# Fitting a nanobody to a basic, partly hydrophobic transposase surface

The site on this target, a transposase IS200-like domain-containing protein, posed a mixed chemical problem. Its strands displayed hydrophobic side chains and histidines, while neighbouring loops carried lysines, arginines and serines. A binder had to cover the greasy surface without leaving charged or polar groups buried and unpaired.

Target sequence: MNNQTMTEIYKNRYSAFNLHVHLVFITKYRKKILNDLHHKYFSEYVAEICKDFDAELKECNGEADHVHMLIQYPPTVQLSKLVNNLKSVTSRRMRNEFLDLRGSYAKPVLWSRSYFAGSCGGASLDIIKNYIQNQQG

Starting nanobody: QVQLAETGGGLVQPGGARTLSCAASESVSSMLPVGWYRQAPGKPRELVAEIFMSGYLEYGDSLKGRFTISRDNAANTVNLQMNNLAPEDTALYYCNALVLEDAEVRQYWGQGTQVTVSS

Modelled complex:
């Protein structure tokens, strides 16, 4: 699968697609616990998981109480499985790497059970990408 | 620009009940979460309850059982029912929302409504 700019169609032998999702995860109890280093590691973990799903992390940022992701994915990806894996793996890896995150909760959690997923396409992608890039704090 | 307006605060006797209402200028069903925070004197602001776009409810770590949040789409309000109030519930209560606007997530706060629990 070839990665291209956000306005270009991705193709394989039998399909052409331009599928992106804007994901928002929010910290459990809306705690303001994420710092710049946390966001850096989160982005790296998400990028690794995306590769396992033949997807690509295009942008990733957030604030102290939430993270934003723009992910390009192929039509063969079941989005609910990608999201469940992202939430589960990033929660575990972040809590293992950062004692301050592990100590923020009595239980082994990081994210609220609820999340946002929005589809996005051609014209809106540059706006979303710029917004996510500008959330580095 | 989202505007949030709280009502329902005031003086309450211990053991009493009160419902707070947050009226919003945009659809409450479209907010990523919308909910209630409180700040007691000398304490940090803390989550009381929030309701996600999905309808999933989340309560602050120590607040389960006495407080109930609900969303009224027809009235476009988010309501907090508080029961069995105690002096430690005395605080300024704020409505808060995260809203996705033009590919930005923006946070909005209301002005707050005071709840005072005293005999």
């Amino acid at each position: 699968m070839n990665n291209q700019t956000m306005t270009e169609i991705y193709k394989n032998r039998y399909s052409a697609f331009n599928l992106h999702v804007h994901l928002v995860f929010i910290t459990k109890y809306r705690k303001k616990i994420l710092n710049d280093l946390h966001h850096k590691y989160f982005s790296e973990y998400v990028a690794e998981i995306c590769k396992d799903f033949d997807a690509e992390l295009k942008e990733c940022n957030g604030e102290a109480d939430h993270v934003h992701m723009l992910i390009q994915y192929p039509p063969t990806v079941q989005l609910s499985k990608l999201v469940n894996n992202l939430k589960s793996v990033t929660s575990r890896r972040m809590r293992n790497e950062f004692l301050d995150l592990r100590g923020s909760y009595a239980k082994p959690v990081l994210w609220s059970r609820s999340y946002f997923a929005g589809s996005c396409g051609g014209a809106s992608l540059d706006i979303i990408k710029n917004y996510i890039q500008n959330q580095q704090g | 620009q989202v505007q949030l307006a709280e009502t329902g605060g005031g003086l309450v006797q211990p053991g009493g009940a009160r419902t707070l209402s947050c009226a919003a200028s945009e659809s409450v069903s479209s907010m990523l979460p919308v909910g209630w925070y409180r700040q007691a004197p000398g304490k940090p602001r803390e989550l009381v309850a929030e309701i996600f776009m999905s309808g999933y409810l989340e309560y602050g770590d120590s607040l389960k059982g006495r407080f109930t949040i609900s969303r009224d789409n027809a009235a476009n309000t988010v309501n907090l029912q508080m029961n069995n109030l105690a002096p430690e519930d005395t605080a300024l209560y704020y409505c808060n929302a995260l809203v996705l606007e033009d590919a930005e997530v923006r946070q909005y706060w209301g002005q707050g409504t005071q709840v005072t629990v005293s005999s």

All structures and binding outcomes here were computed, not measured. Residues are numbered sequentially along each chain, not by an antibody scheme. Each mutant was built from, and compared with, the best design so far, called the reference.

## L32I

Leu32, in the binder's first antigen-binding loop (CDR1), rested against target Phe116. In the prediction, the L32I mutant looked like a better binder than the starting design, and it became the reference.

Ile32 kept Phe116 and also reached target Val24. Elsewhere, binder Gln107 gained a hydrogen bond and Ser54 lost one. Isoleucine branches closer to the backbone than leucine, a shape that may have suited these hydrophobic strands.

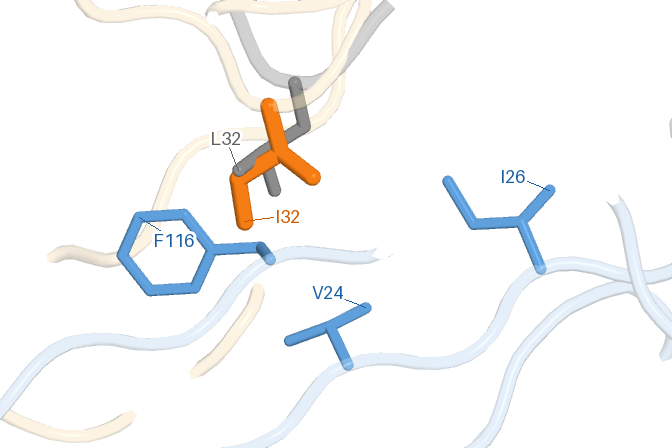
L32I beside target Val24, Ile26 and Phe116, with the old side chain gray, the new one orange and target residues blue. Only one of the repeated predictions is pictured each time, with dashes for its possible hydrogen bonds; the description keeps to bonds found in a majority of the models.

## E104R

Binder Glu104, in CDR3, lay near another negative charge, target Glu59. With E104R, predicted binding was on par with that of the reference, and the mutation was not kept.

Arg104 only grazed target His68. Relieving the repulsion apparently counted for little, perhaps because water already screened it.

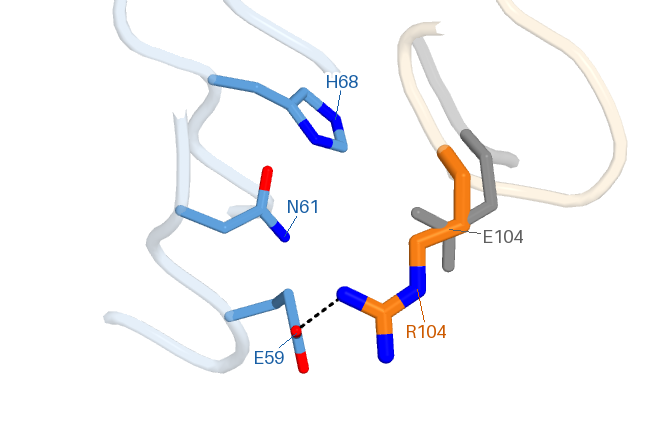
E104R with target Glu59, Asn61 and His68.

## M53Q + E104R

This mutant combined the same exchange near target Glu59 with a change at binder Met53, a CDR2 residue lying against target Phe116. Put simply, M53Q + E104R was predicted to make the binder stick more tightly. Both mutations were carried forward.

Gln53 still covered Phe116, Arg104 found no lasting partner, and binder Ser54 regained its hydrogen bond to target Ser114. Since E104R alone had been neutral, the gain probably came from glutamine, alone or in combination. Its amide may have suited the polar rim of the patch.

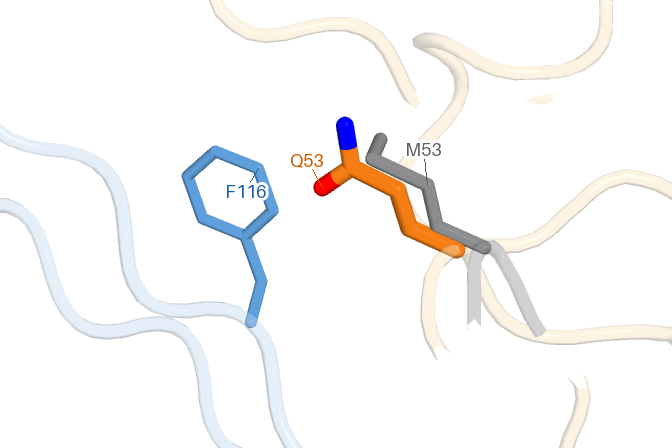
M53Q beside target Phe116.

## Q53K + Y56I

In CDR2, binder Gln53 touched target Phe116, and binder Tyr56 lay along target Arg113 and Ser114. When the binder was modified through Q53K + Y56I, its predicted affinity fell sharply. The reference stood.

Lys53 retained Phe116, but Ile56 lost Arg113. Hydrogen bonds from binder Ser54 and Glu58 to the target loops also disappeared. Removing the ring may have unsettled CDR2, and lysine may have been unwelcome near a basic loop, but the effects could not be separated.

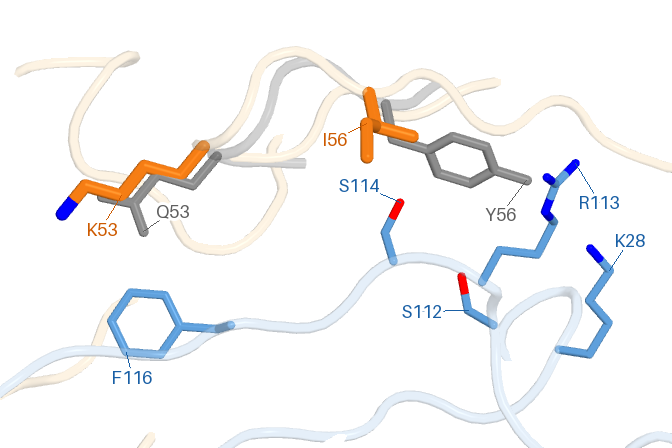
Q53K + Y56I with target Lys28, Ser112, Arg113, Ser114 and Phe116.

## Y59S + L98N

Binder Tyr59 in CDR2 brushed target Tyr29, while Leu98 in CDR3 nestled against target Ile26, Arg30 and His66. The Y59S + L98N mutant looked like a far worse binder in the model and was discarded.

It could not be placed reliably on the target, so its contacts were unknown. A polar amide at the well-packed position 98 was the likelier culprit, although losing Tyr59 may have contributed.

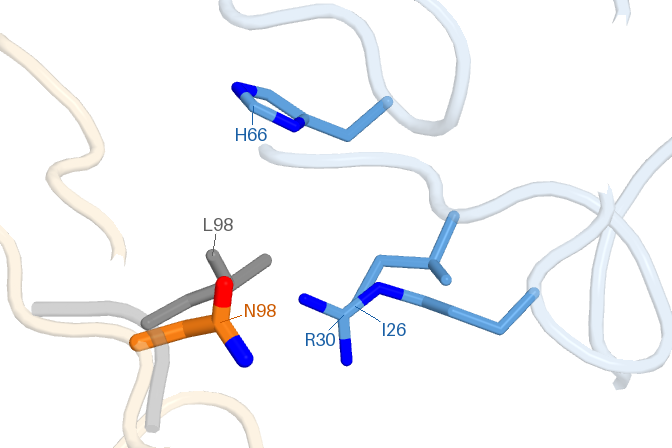
L98N laid onto the earlier design's pose, with target Ile26, Arg30 and His66.

## Y56K + N96L

Binder Tyr56 leaned on target Arg113 and Ser114, and Asn96 in CDR3 hydrogen-bonded to target Arg30. The computed binding of Y56K + N96L was weaker than that of the reference, so neither mutation was kept.

Lys56 and Leu96 hardly reached the target. Binder Glu58 gave up its salt bridge to target Lys28 and bonded to target Ser114 instead. Leucine's side chain cannot accept a hydrogen bond, and lysine lacks tyrosine's flat face, so either could have been responsible.

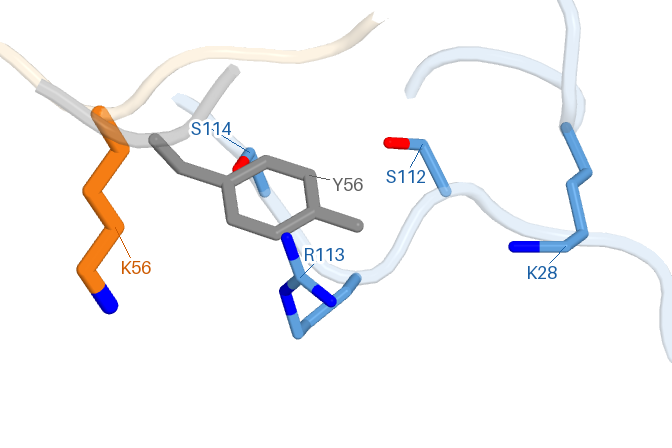
Y56K with target Lys28, Ser112, Arg113 and Ser114.

## D102R + Q107E

In CDR3, binder Asp102 had no stable partner, whereas Gln107 hydrogen-bonded to target Arg30. In short, D102R + Q107E made the modelled binder hold on more tightly, and this mutant became the reference.

Glu107 formed salt bridges with target Arg30 and Lys32, despite lying near target Asp65. Arg102 merely skimmed target His22, and the backbone of binder Ala103 gained a hydrogen bond to target Asn61. Charge pairing at 107 was a plausible explanation, though neither mutation was tested alone.

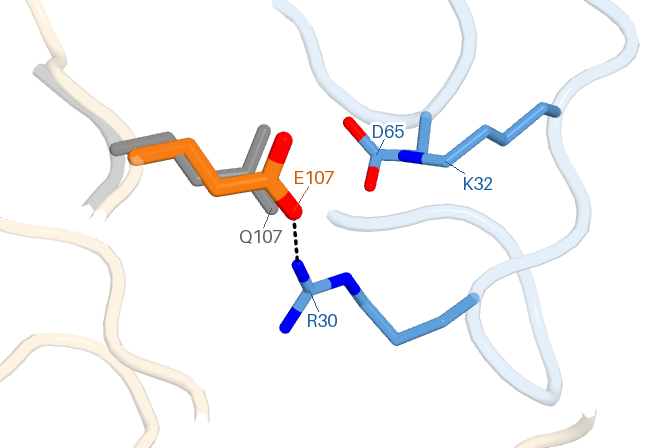
Q107E with target Arg30, Lys32 and Asp65.

## S54T + V105G

Binder Ser54 hydrogen-bonded to target Ser114, and Val105 in CDR3 sat against target Val24, His66 and His68. With S54T + V105G in place, predicted affinity dropped steeply, and the pair was set aside.

Thr54 lost the hydrogen bond, and Gly105 scarcely touched His66. Glycine probably left a gap and loosened the loop, while threonine's extra methyl group may have misdirected its hydroxyl.

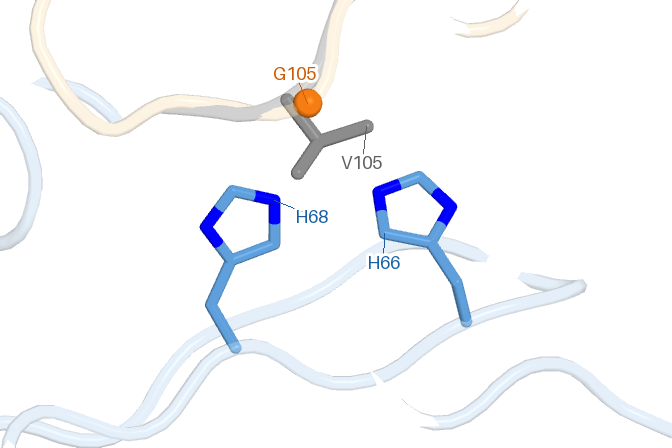
V105G with target His66 and His68, the old binder laid onto the new pose.

## I32L + Q53K

Binder Ile32 and Gln53 both contacted target Phe116, with Ile32 also meeting target Val24. The I32L + Q53K mutant looked like a worse binder in the prediction and was not adopted.

Both replacements kept those partners, so the local contacts did not explain the result, although the Ala103 backbone bond and some packing were lost elsewhere in the binder. Leucine reached Val24 here, suggesting that isoleucine's earlier advantage involved more than simply touching that residue.

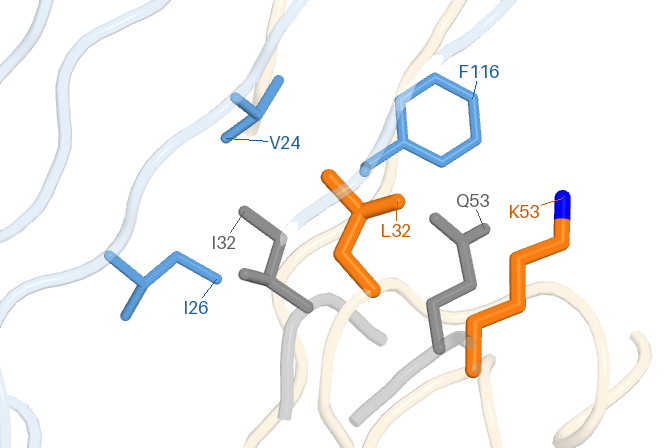
I32L + Q53K with target Val24, Ile26 and Phe116.

## L98E

Binder Leu98 lay against target Ile26 and Arg30. For the L98E mutant, predicted binding was far weaker than that of the reference, which stayed in place.

No trustworthy bound arrangement emerged. A nearby arginine makes glutamate tempting, but burying a carboxylate beside Ile26 would mean stripping away its water. Together with the earlier asparagine mutant, this suggested that position 98 needed a hydrophobic side chain.

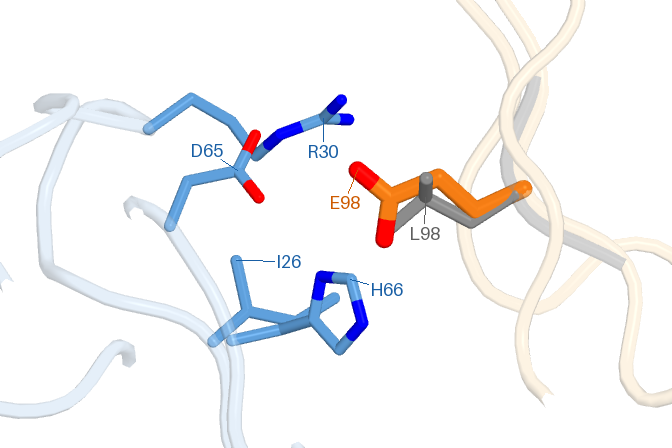
L98E laid onto the earlier design's pose, with target Ile26, Arg30, Asp65 and His66.

## A103G

Binder Ala103, in CDR3, hydrogen-bonded through its backbone to target Asn61. Put simply, A103G was predicted to leave the binder sticking much as before, and alanine was retained.

Gly103 made only glancing contacts with target His22, Glu59, Asn61 and His68. Neither the methyl group nor the lost hydrogen bond seemed to contribute much.

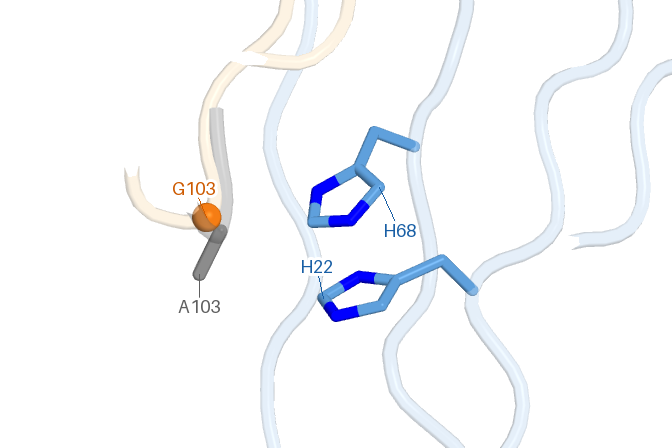
A103G with target His22 and His68, the old binder laid onto the new pose.

## Y56F + R104K

Binder Tyr56 covered target Arg113 and Ser114, while binder Arg104 had no persistent contact. Through Y56F + R104K, the computed affinity fell, and the reference was unchanged.

Phe56 kept the same partners and Lys104 brushed target His68, but binder Phe52 lost contact with target Ser112. Tyrosine's hydroxyl may have suited this polar loop, though the contacts gave no clear explanation.

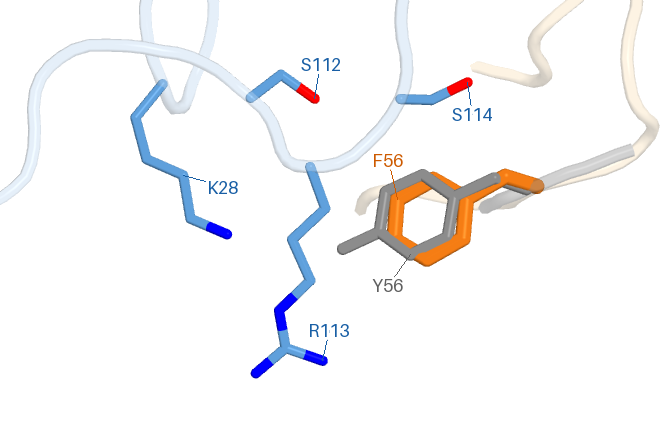
Y56F with target Lys28, Ser112, Arg113 and Ser114.

## N96D + E107Y

Binder Asn96 hydrogen-bonded to target Arg30, and binder Glu107 paired with target Arg30 and Lys32. As modelled, N96D + E107Y looked like a worse binder than the reference and was dropped.

Asp96 formed a salt bridge with Arg30, and Tyr107 hydrogen-bonded to target Asp65 and His66. However, binder Arg45 now lay near the positive Arg30 and Lys32. The new bonds apparently did not repay that repulsion and the loss of glutamate's salt bridges.

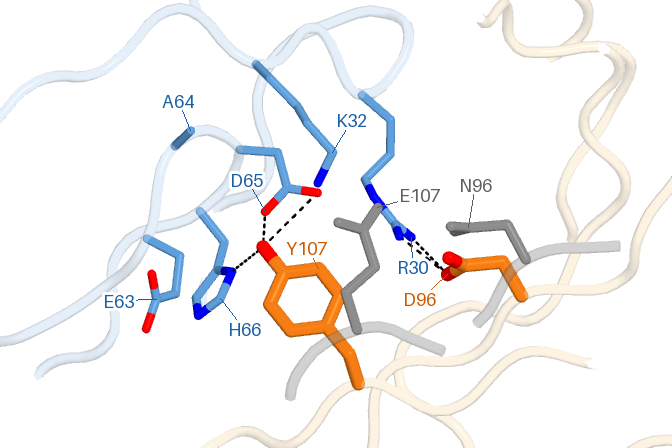
N96D + E107Y with target Arg30, Lys32, Glu63, Asp65 and His66.

## I32L + E107Q

This mutant restored starting residues at binder Ile32, which touched target Val24 and Phe116, and at binder Glu107, which bridged target Arg30 and Lys32. Its predicted binding was weaker than that of the reference, so neither reversion was kept.

Leu32 held the same partners, while Gln107 offered only a hydrogen bond to Arg30. This was consistent with a benefit from negative charge at 107, although I32L could also have accounted for the decline.

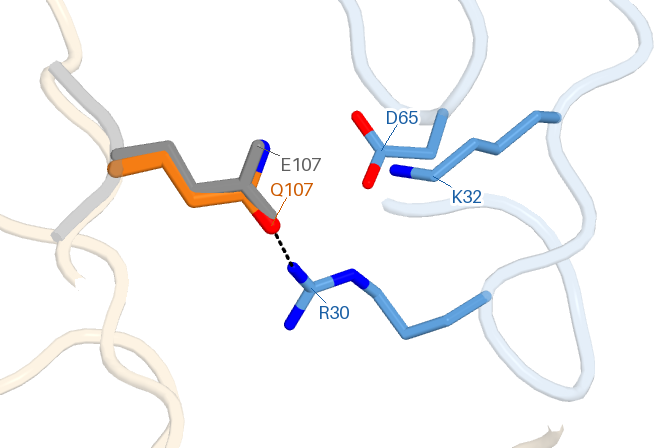
E107Q with target Arg30, Lys32 and Asp65.

## P33L + L100M

Binder Pro33 in CDR1 touched target Ile26, and Leu100 in CDR3 met target His22 and Phe116. In plain terms, P33L + L100M was predicted to tighten the binder's grip, and the mutant became the reference.

Both positions kept their partners, with Leu33 extending to target Arg30 and Met100 to target His68. Binder Leu98, Ala103 and Val105 gave up some contact. The longer hydrophobic side chains probably filled the interface better, but their individual shares were unresolved.

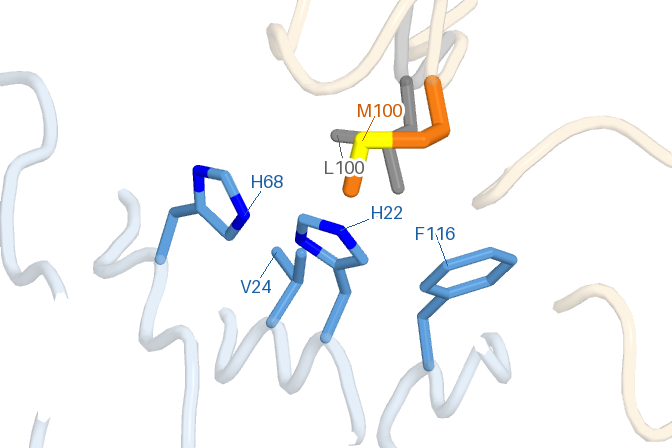
L100M with target His22, Val24, His68 and Phe116, the old binder laid onto the new pose.

## Q53W + N96I

Binder Gln53 rested on target Phe116, and binder Asn96 still hydrogen-bonded to target Arg30. When Q53W + N96I was introduced, modelled affinity fell a long way, and the mutant was rejected.

Trp53 added contact with target Ala117, but Ile96 hardly met Arg30, which also lost its packing against binder Tyr37. As in the mutant carrying N96L, depriving that arginine of a polar partner was a likely cost. Tryptophan's bulk may have added to it.

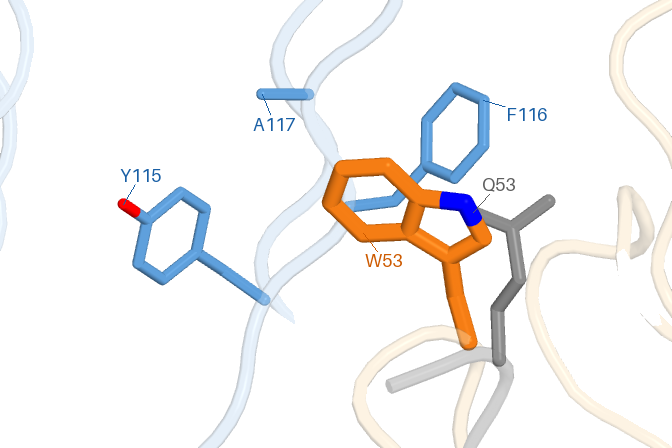
Q53W with target Tyr115, Phe116 and Ala117.

## Q53Y + E58Y

Binder Gln53 lay against target Phe116. Glu58, also in CDR2, formed a salt bridge with target Lys28 and hydrogen bonds with target Ser112 and the Tyr29 backbone. The Q53Y + E58Y mutant looked like a worse binder in the prediction, and the reference was retained.

Tyr53 stayed on Phe116, while Tyr58 only leaned on Tyr29. Losing glutamate's polar network was the probable cause, though an aromatic residue at 53 was never tested alone.

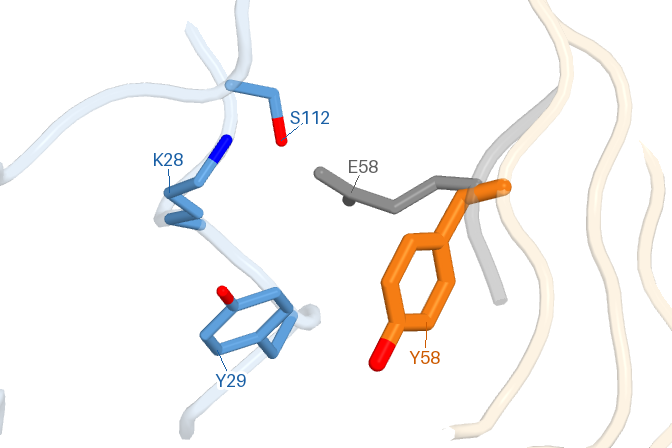
E58Y with target Lys28, Tyr29 and Ser112.

## The final design

The best design combined L32I + P33L + M53Q + L100M + D102R + E104R + Q107E. It was predicted to bind far better than the starting nanobody, and its interface was modelled with confidence.

Final sequence: QVQLAETGGGLVQPGGARTLSCAASESVSSMILVGWYRQAPGKPRELVAEIFQSGYLEYGDSLKGRFTISRDNAANTVNLQMNNLAPEDTALYYCNALVMERARVREYWGQGTQVTVSS

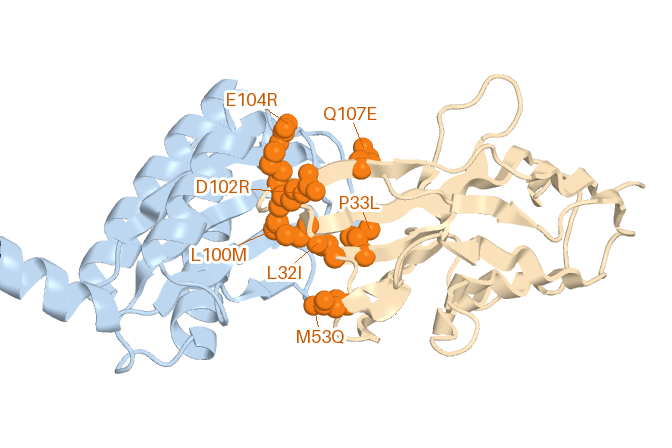
The final complex, with the target pale blue, the binder pale orange and side chains that differ from the start as orange spheres.

## What this target wanted from a binder

Over the target's strands, the predictions favored well-fitted hydrophobic side chains: binder Ile32 on Val24 and Phe116, Leu33 on Ile26, Met100 on His22, His68 and Phe116, and Val105 on His66 and His68.

Around target Arg30, they favored both packing and polar partners. Binder Leu33, Tyr37 and Leu98 lay against it, Glu50 and Glu107 balanced its charge, and Asn96 supplied a hydrogen bond. Along the neighbouring target loops, the preferred CDR2 kept aromatic Phe52 and Tyr56, small Ser54 and acidic Glu58, with neutral Gln53 beside target Phe116. Binder positions 103 and 104 tolerated the single mutations tried.

The clearest thing to avoid was an acid at binder position 98. Paired mutations also argued, less directly, against asparagine at 98, hydrophobic residues at 96, glycine at 105, lysine or aromatics at 53, and replacing Tyr56, Glu58 or Glu107.